# Designing a minibinder for an Acaryochloris DUF4326 protein

The surface this binder covers is made largely of loops, with helical residues alongside. It mixes exposed phenylalanine and methionine side chains with serines, open backbone and charged groups. It belongs to a DUF4326 domain-containing protein from Acaryochloris, and a 94-residue minibinder lays two helices against it. Every structure and binding outcome here comes from computer prediction, not experiment.

Target sequence: MPTIHIANLRKSRQLQPGVRCDRGTPLGNPFHMFAESERDRCIAAFRVFLYEVAILGNEPSQDLIRRIAEQHKIMPSGSYKPFGRGAMMAALEALGQKSEVTLLGWCHPKPCHCDVIKAFLDWKCPTPQQQTLEVL

Starting binder: SESERLKAEFIEIFRRLERMRERARRRRSARRAERHYRVLMAAIERAWYSGDPGRQRLAVRRLRRLARVFERYYRDPRALDEGELRRMRRELRA

In silico complex, binder last:
């Protein structure tokens, strides 16, 4: 199970090792946040999106993204490039195989879709040590 | 305040442009046009998310330019001003 950290791409002048979660990657957030008041809705929308793709097996199409955006009263990002379910799942699986990884985005320390990705991986890949302690 | 006016203008242009783009997507768009749109919009969104008022003013100016080109294109597919789009992309690298 990976130890997962989140960091901000803008805050460091040195090379930041980690996995980028910006809109140019399969782990990018397809939802636009115009103001701080939309942050919680954007995060909730991404949670639904991740569930639809990763759990229910749906293709991350423009139609799916638009439907979820409408349900949460937000807008899709204009710059988002669809990568397909295969690319998105491959990226999530690659994260799950690491012992330690940093998710890189533009929002930390404020909450964002990187927190949703972390929670998903923590749920799907619980550590054996944590499971053992909970039994005791 | 200027911050509130910038937000209102950005949202207005962005929503109008994206609605037109979605309608046009159902009619098939040229791949070149879509690529220009994504590259330029990514820079616009990045500048907007920076939170810096100077970068947000730049984002609004660039969004206005992008909208002028693409709203004409979405009304008439033969009206794509690719020269302006290439100039805008060169300015990103400056």
């Amino acid at each position: 199970m990976p130890t997962i950290h989140i960091a901000n791409l803008r805050k460091s002048r040195q090379l930041q090792p980690g996995v980028r979660c910006d809109r140019g990657t399969p782990l990018g957030n397809p939802f636009h946040m115009f103001a701080e008041s939309e942050r919680d809705r954007c995060i909730a929308a991404f949670r639904v999106f991740l569930y639809e793709v990763a759990i229910l097996g749906n293709e991350p199409s423009q139609d799916l993204i638009r439907r979820i955006a409408e349900q949460h009263k937000i807008m899709p990002s204009g710059s988002y490039k669809p990568f397909g379910r295969g690319a998105m799942m491959a990226a999530l699986e690659a994260l799950g195989q690491k012992s330690e990884v940093t998710l890189l985005g533009w929002c930390h320390p404020k909450p964002c879709h990187c927190d949703v990705i972390k929670a998903f991986l923590d749920w799907k890949c619980p550590t054996p040590q944590q499971q053992t302690l909970e039994v005791l | 305040s200027e911050s509130e006016r910038l937000k209102a203008e950005f949202i207005e242009i962005f929503r109008r442009l994206e609605r037109m783009r979605e309608r046009a997507r159902r009619r098939r768009s040229a791949r070149r046009a879509e690529r220009h749109y994504r590259v330029l919009m990514a820079a616009i969104e990045r500048a907007w998310y920076s939170g810096d008022p100077g970068r947000q003013r730049l984002a609004v100016r660039r969004l206005r330019r992008l909208a002028r080109v693409f709203e004409r294109y979405y009304r008439d597919p033969r009206a794509l001003d690719e020269g302006e789009l290439r100039r805008m992309r060169r300015e990103l690298r400056a």

Each design makes one or more swaps in the running best, initially the starting binder, and is compared with it. Residues belong to the binder unless marked as the target's.

## Around target G78 and R66

Do E18->L and A42->H give better affinity than the running best has? No, predicted affinity is far poorer. E18, in the first helix, only grazes target M75 and G78, while A42, in the second, grazes target S79. After the swaps, no reliable bound arrangement emerges. Histidine may crowd a spot that suits alanine, but neither swap is tested alone.

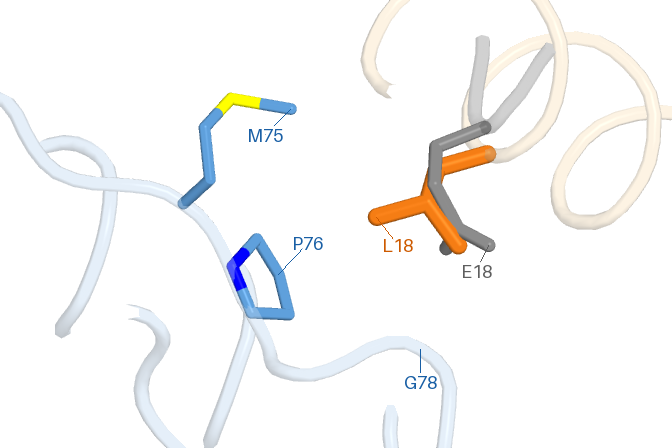
E18->L near target M75, P76 and G78, with the old side chain gray, the new one orange and target residues blue. These views use one predicted model apiece and draw its polar contacts as dashes; the description keeps to bonds found in a majority of the models.

True or false: E22->Y with Y37->F changes binding very little. False; predicted binding improves greatly, and this becomes the running best. E22 forms a salt bridge with target R66 but sits near the like-charged target D63. Tyrosine hydrogen-bonds to that aspartate and lies against target Q62 and R66, while E18 picks up the salt bridge. Position 37 only brushes target G78 with either ring. Relieving repulsion may help, but the credit belongs to the pair.

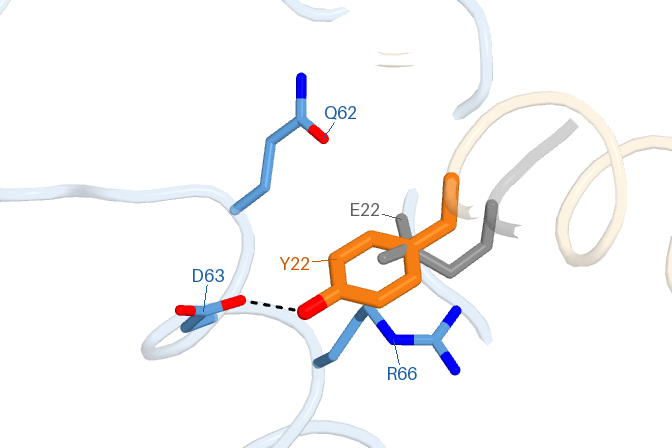
E22->Y beside target Q62, D63 and R66.

## The target loop from H32 to F34

Were the binder to carry F10->Y, how would it fare? Likely better than the running best, which it replaces. The first-helix ring still rests on target F34, and its new hydroxyl reaches target H32. Adding a hydrogen bond without losing aromatic packing plausibly explains the gain.

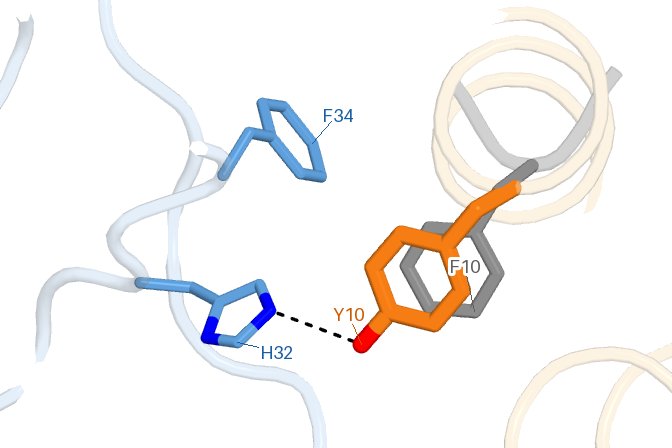
F10->Y with target H32 and F34.

What is the call on R25->P with Y49->F: keep, cut or indifferent? Cut; modelled binding worsens sharply. R25, in the first helix, loses its faint touch on target Q62. Position 49, in the second, stays against target M33 but gives up a hydrogen bond to target R39. Proline lacks the backbone NH that a helix relies on, making it a reasonable, unproven suspect.

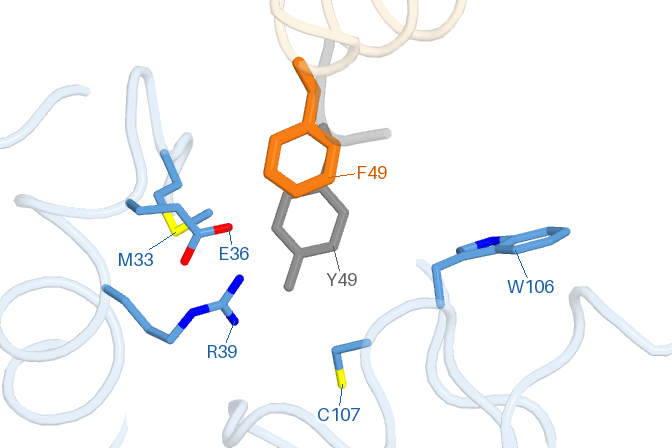
Y49->F amid target M33, E36, R39, W106 and C107.

How is binding affected by Y49->Q? Hardly at all in the prediction, so Y49 stays. Glutamine trades tyrosine's contacts for packing against target H32 and a hydrogen bond to the backbone of target M33. Nearby, Y10 and F14 lose their hold on target H32, while K7 gains a salt bridge to target E38. These exchanges seem to balance.

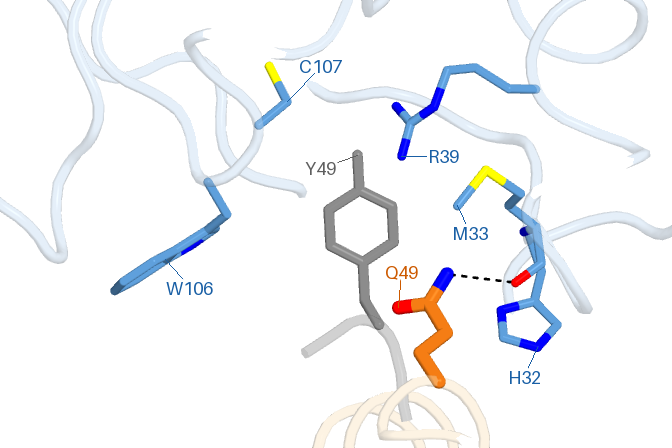
Y49->Q amid target H32, M33, R39, W106 and C107.

## Along both binder helices

Do F14->L, E18->R and A42->R improve affinity? No, computed affinity is much poorer. From the first helix, F14 spans target H32, F34 and M75, whereas leucine reaches only the phenylalanine. R18 replaces a salt bridge to target R66 with a like-charge encounter, and R42 merely skims target S79. Lost packing and repulsion could both contribute.

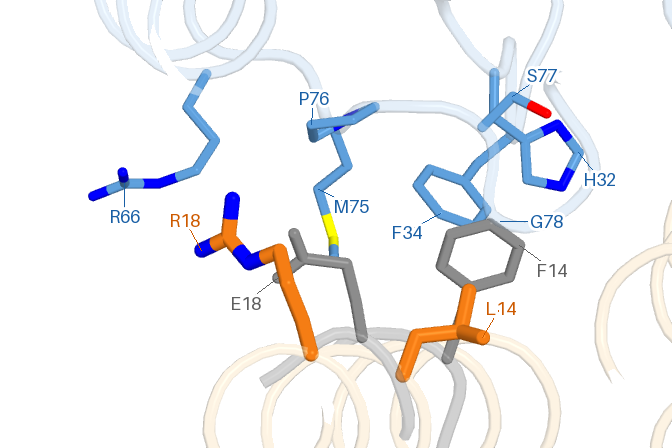
F14->L and E18->R with target H32, F34, R66 and M75 through G78.

True or false: I11->M, M41->H and Y49->V together make little difference. False; predicted binding deteriorates badly, with no dependable pose. The original residues cover target F34 (I11), G78 and S79 (M41), and M33 (Y49). Histidine is more polar and less pliable than methionine, and valine is short, but the damage cannot be assigned to one swap.

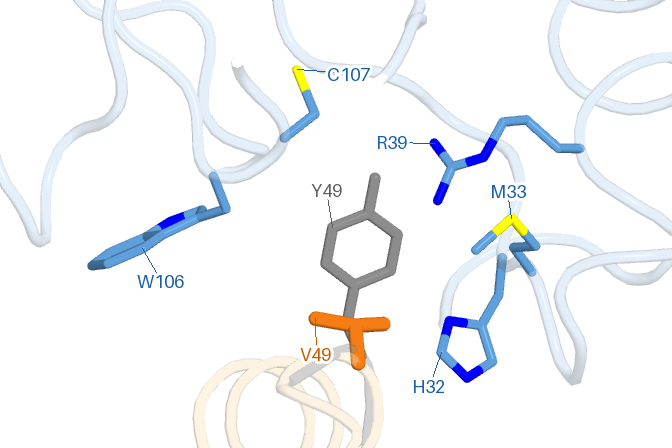
Y49->V, laid onto the earlier design's pose, with target H32, M33, R39, W106 and C107.

How would the binder fare with R21->L and E45->R? Likely far worse, and it finds no convincing placement. R21, in the first helix, hydrogen-bonds to the backbone of target G78, which leucine's side chain cannot do. E45, in the second, pairs with target R23 and hydrogen-bonds to target S77, G78 and S79. Arginine would bring a positive charge into a site that appears suited to a negative one.

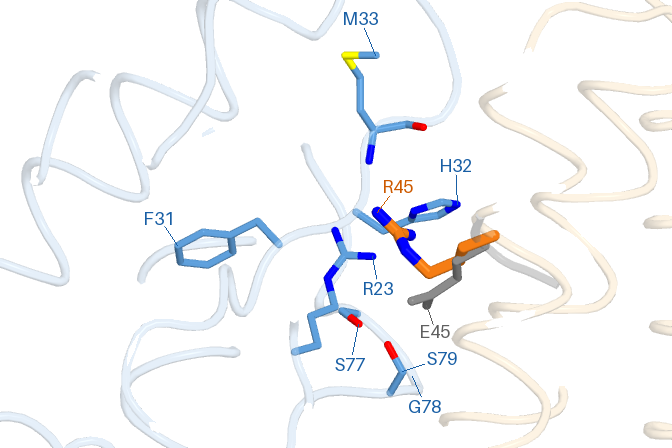
E45->R, laid onto the earlier design's pose, with target R23, F31 through M33 and S77 through S79.

Keep, cut or indifferent on R26->G? Cut; predicted binding worsens. Neither residue makes steady contact with the target here, so direct contacts do not explain the loss. Glycine's flexibility may loosen the first helix.

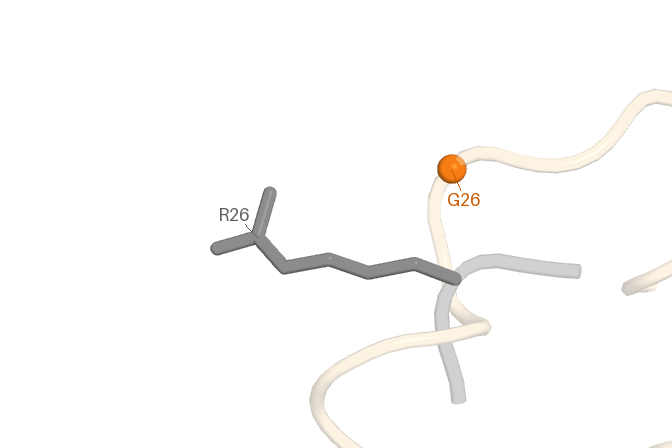
R26->G, with no target residue close enough to be drawn.

How does W48->F affect binding? Very negatively, as modelled. Both rings lie against target F34 from the second helix, but only tryptophan has an NH to bond with that residue's backbone. Y10 and F14 also lose contact with target H32. The missing backbone bond may matter in this setting, though similar shifts at Y10 and F14 accompany Y49->Q without harm.

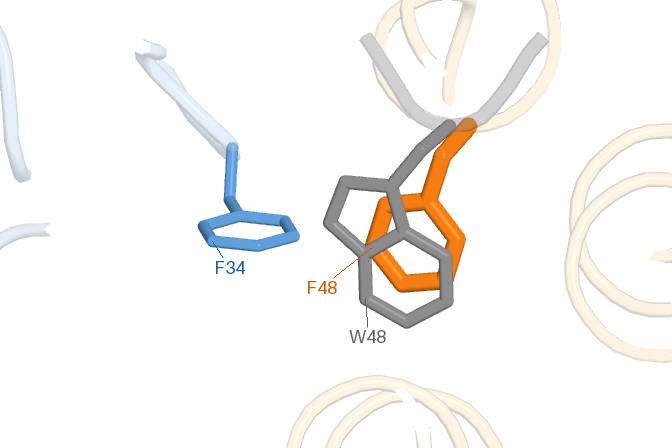
W48->F beside target F34, with the old binder laid onto the new pose.

## Target R66 and the loops beside it

Do F14->L, Y22->F and R25->G give better affinity? No, it is expected to be far poorer. Leucine again keeps target F34 but loses H32 and M75. F22 still lies on target R66, without the hydroxyl that bonds to target D63. G25 risks loosening the helix, and R21 loses target G78. Any of these changes could contribute.

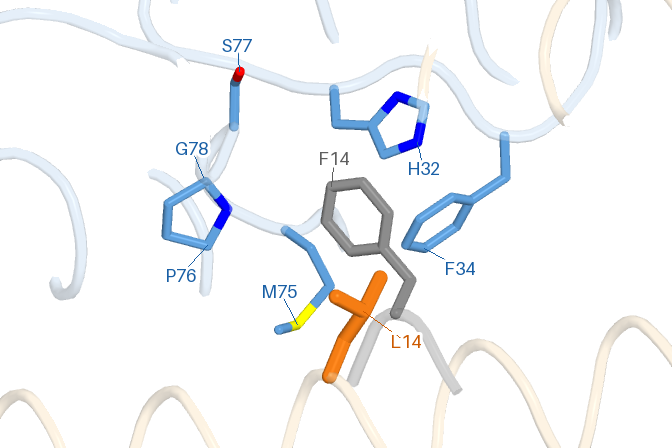
F14->L with target H32, F34 and M75 through G78.

True or false: E18->A changes binding very little. True, by prediction, and E18 is retained. Alanine gives up the salt bridge to target R66 and most of the contact with target M75. That bridge apparently adds little, perhaps because water competes well for exposed charges.

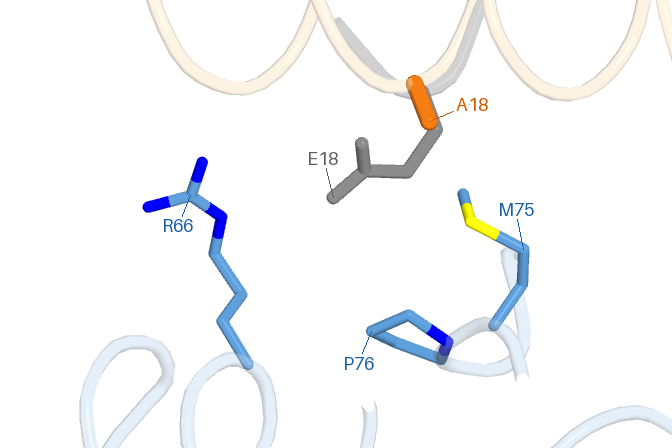
E18->A near target R66, M75 and P76.

Were the binder to carry Y22->E, W48->F and Y49->Q, how would it fare? Likely better, and it becomes the running best. E22 regains its salt bridge to target R66, along with its awkward proximity to target D63. F48 rests on target F34, and Q49 on target M33. K7 gains target F34 and E38, and I11 gains target M75, while Y10 loses its hydrogen bond.

The contacts do not explain this gain, since the same shifts accompany W48->F alone, which fares far worse, and Y49->Q alone, which is neutral. The swaps seem to depend on one another. The return to E22 also cautions against crediting tyrosine for the earlier gain.

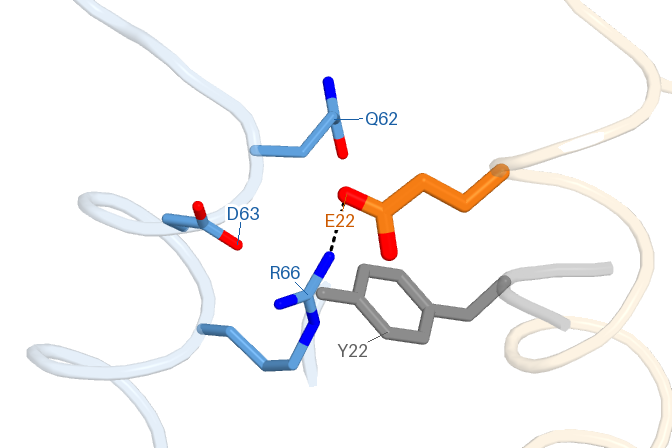
Y22->E beside target Q62, D63 and R66.

What is the call on E22->A, A42->T and E45->R? Cut; predicted binding falls steeply, leaving no trustworthy pose. Alanine cannot pair with target R66, threonine adds bulk near target S79, and arginine would face target R23 with a like charge. The charge reversal is a likely culprit, though it is not isolated.

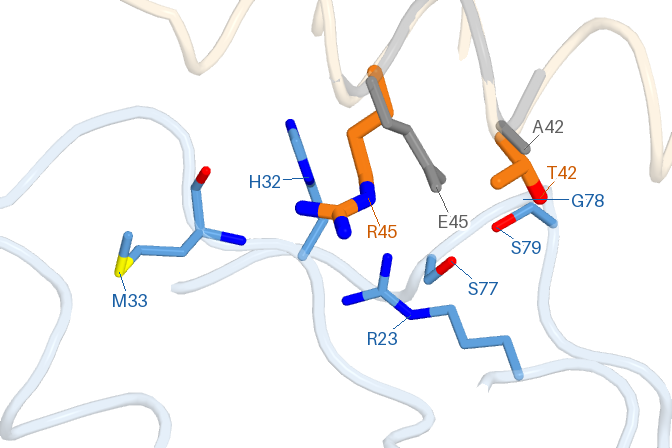
E45->R and A42->T, laid onto the earlier design's pose, with target R23, H32, M33 and S77 through S79.

How is binding affected by Q49->R? It isn't, really, in the model, and Q49 stays. Arginine keeps the contact with target M33 while approaching the like-charged target R23. This position seems tolerant of long polar side chains.

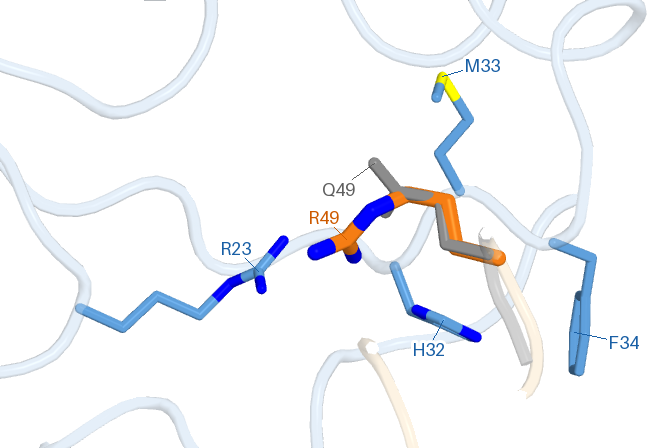
Q49->R with target R23, H32, M33 and F34.

Do F14->L and F48->W give better affinity? No, predicted affinity is far poorer. F14 now covers target M75, P76 and G78, and leucine keeps only the methionine. W48 lies on target F34 without recovering its backbone bond, and Q49 loses target M33. Every design with L14 shows reduced packing there and fares badly, which implicates it, although it never appears alone.

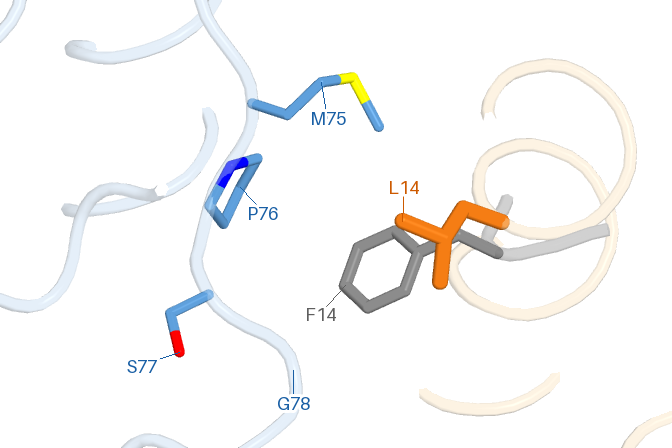
F14->L with target M75, P76, S77 and G78.

True or false: E45->L leaves binding much as it is. False; modelled binding deteriorates severely, and no credible complex forms. Leucine is similar in size to glutamate but can neither pair with target R23 nor hydrogen-bond to target S77, G78 and S79. As a lone swap, it strongly suggests that this polar network anchors the binder.

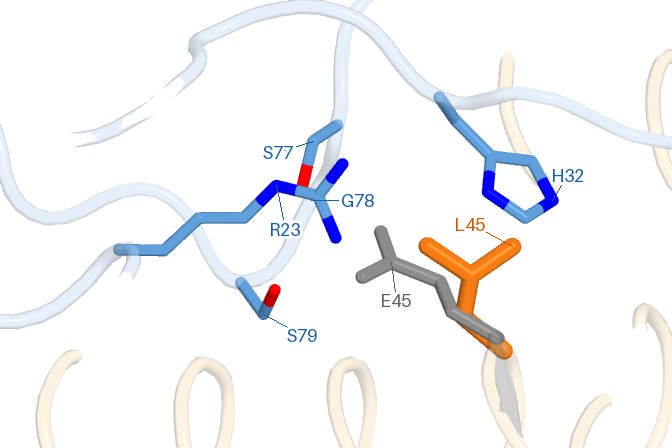
E45->L, laid onto the earlier design's pose, with target R23, H32 and S77 through S79.

## The whole interface

The overall best is the design that combines Y22->E, W48->F and Y49->Q. It differs from the start by F10->Y, Y37->F, W48->F and Y49->Q, and is predicted to bind far better, with a confidently modelled interface.

Final binder: SESERLKAEYIEIFRRLERMRERARRRRSARRAERHFRVLMAAIERAFQSGDPGRQRLAVRRLRRLARVFERYYRDPRALDEGELRRMRRELRA

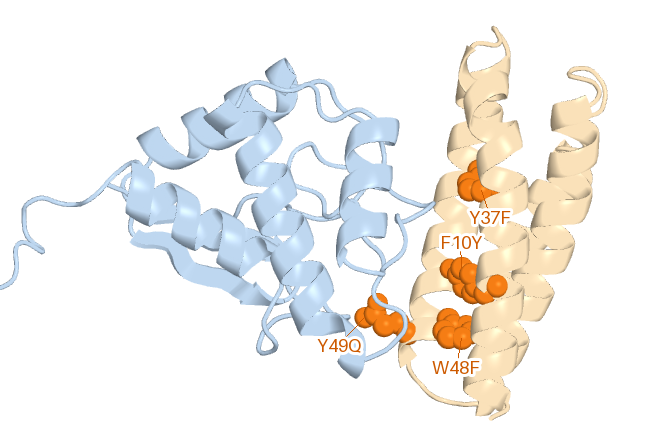
The final complex, with the target pale blue, the binder pale orange and side chains that differ from the start as orange spheres.

The predictions most clearly favor glutamate at 45, joining target R23 to the target's S77–S79 loop. They also favor a broad aromatic ring at 14, against target M75, P76 and G78, and tyrosine at 10, beside target F34. Hydrophobic I11 and F48 add cover on that phenylalanine, while F37 and M41 meet target G78. R21 bonds to the same glycine's backbone, and K7 and E22 pair with target E38 and R66, though the individual worth of these contacts is untested.

Position 18 accepts alanine, and 49 accepts tyrosine, glutamine or arginine in the settings tried. Positions 22, 48 and 49 are best judged together, since F48 is favored only alongside E22 and Q49. The predictions argue against leucine or arginine at 45 and glycine at 26. On the weaker evidence of combined swaps, they also discourage leucine at 14, proline or glycine at 25, and anything bulkier than alanine at 42.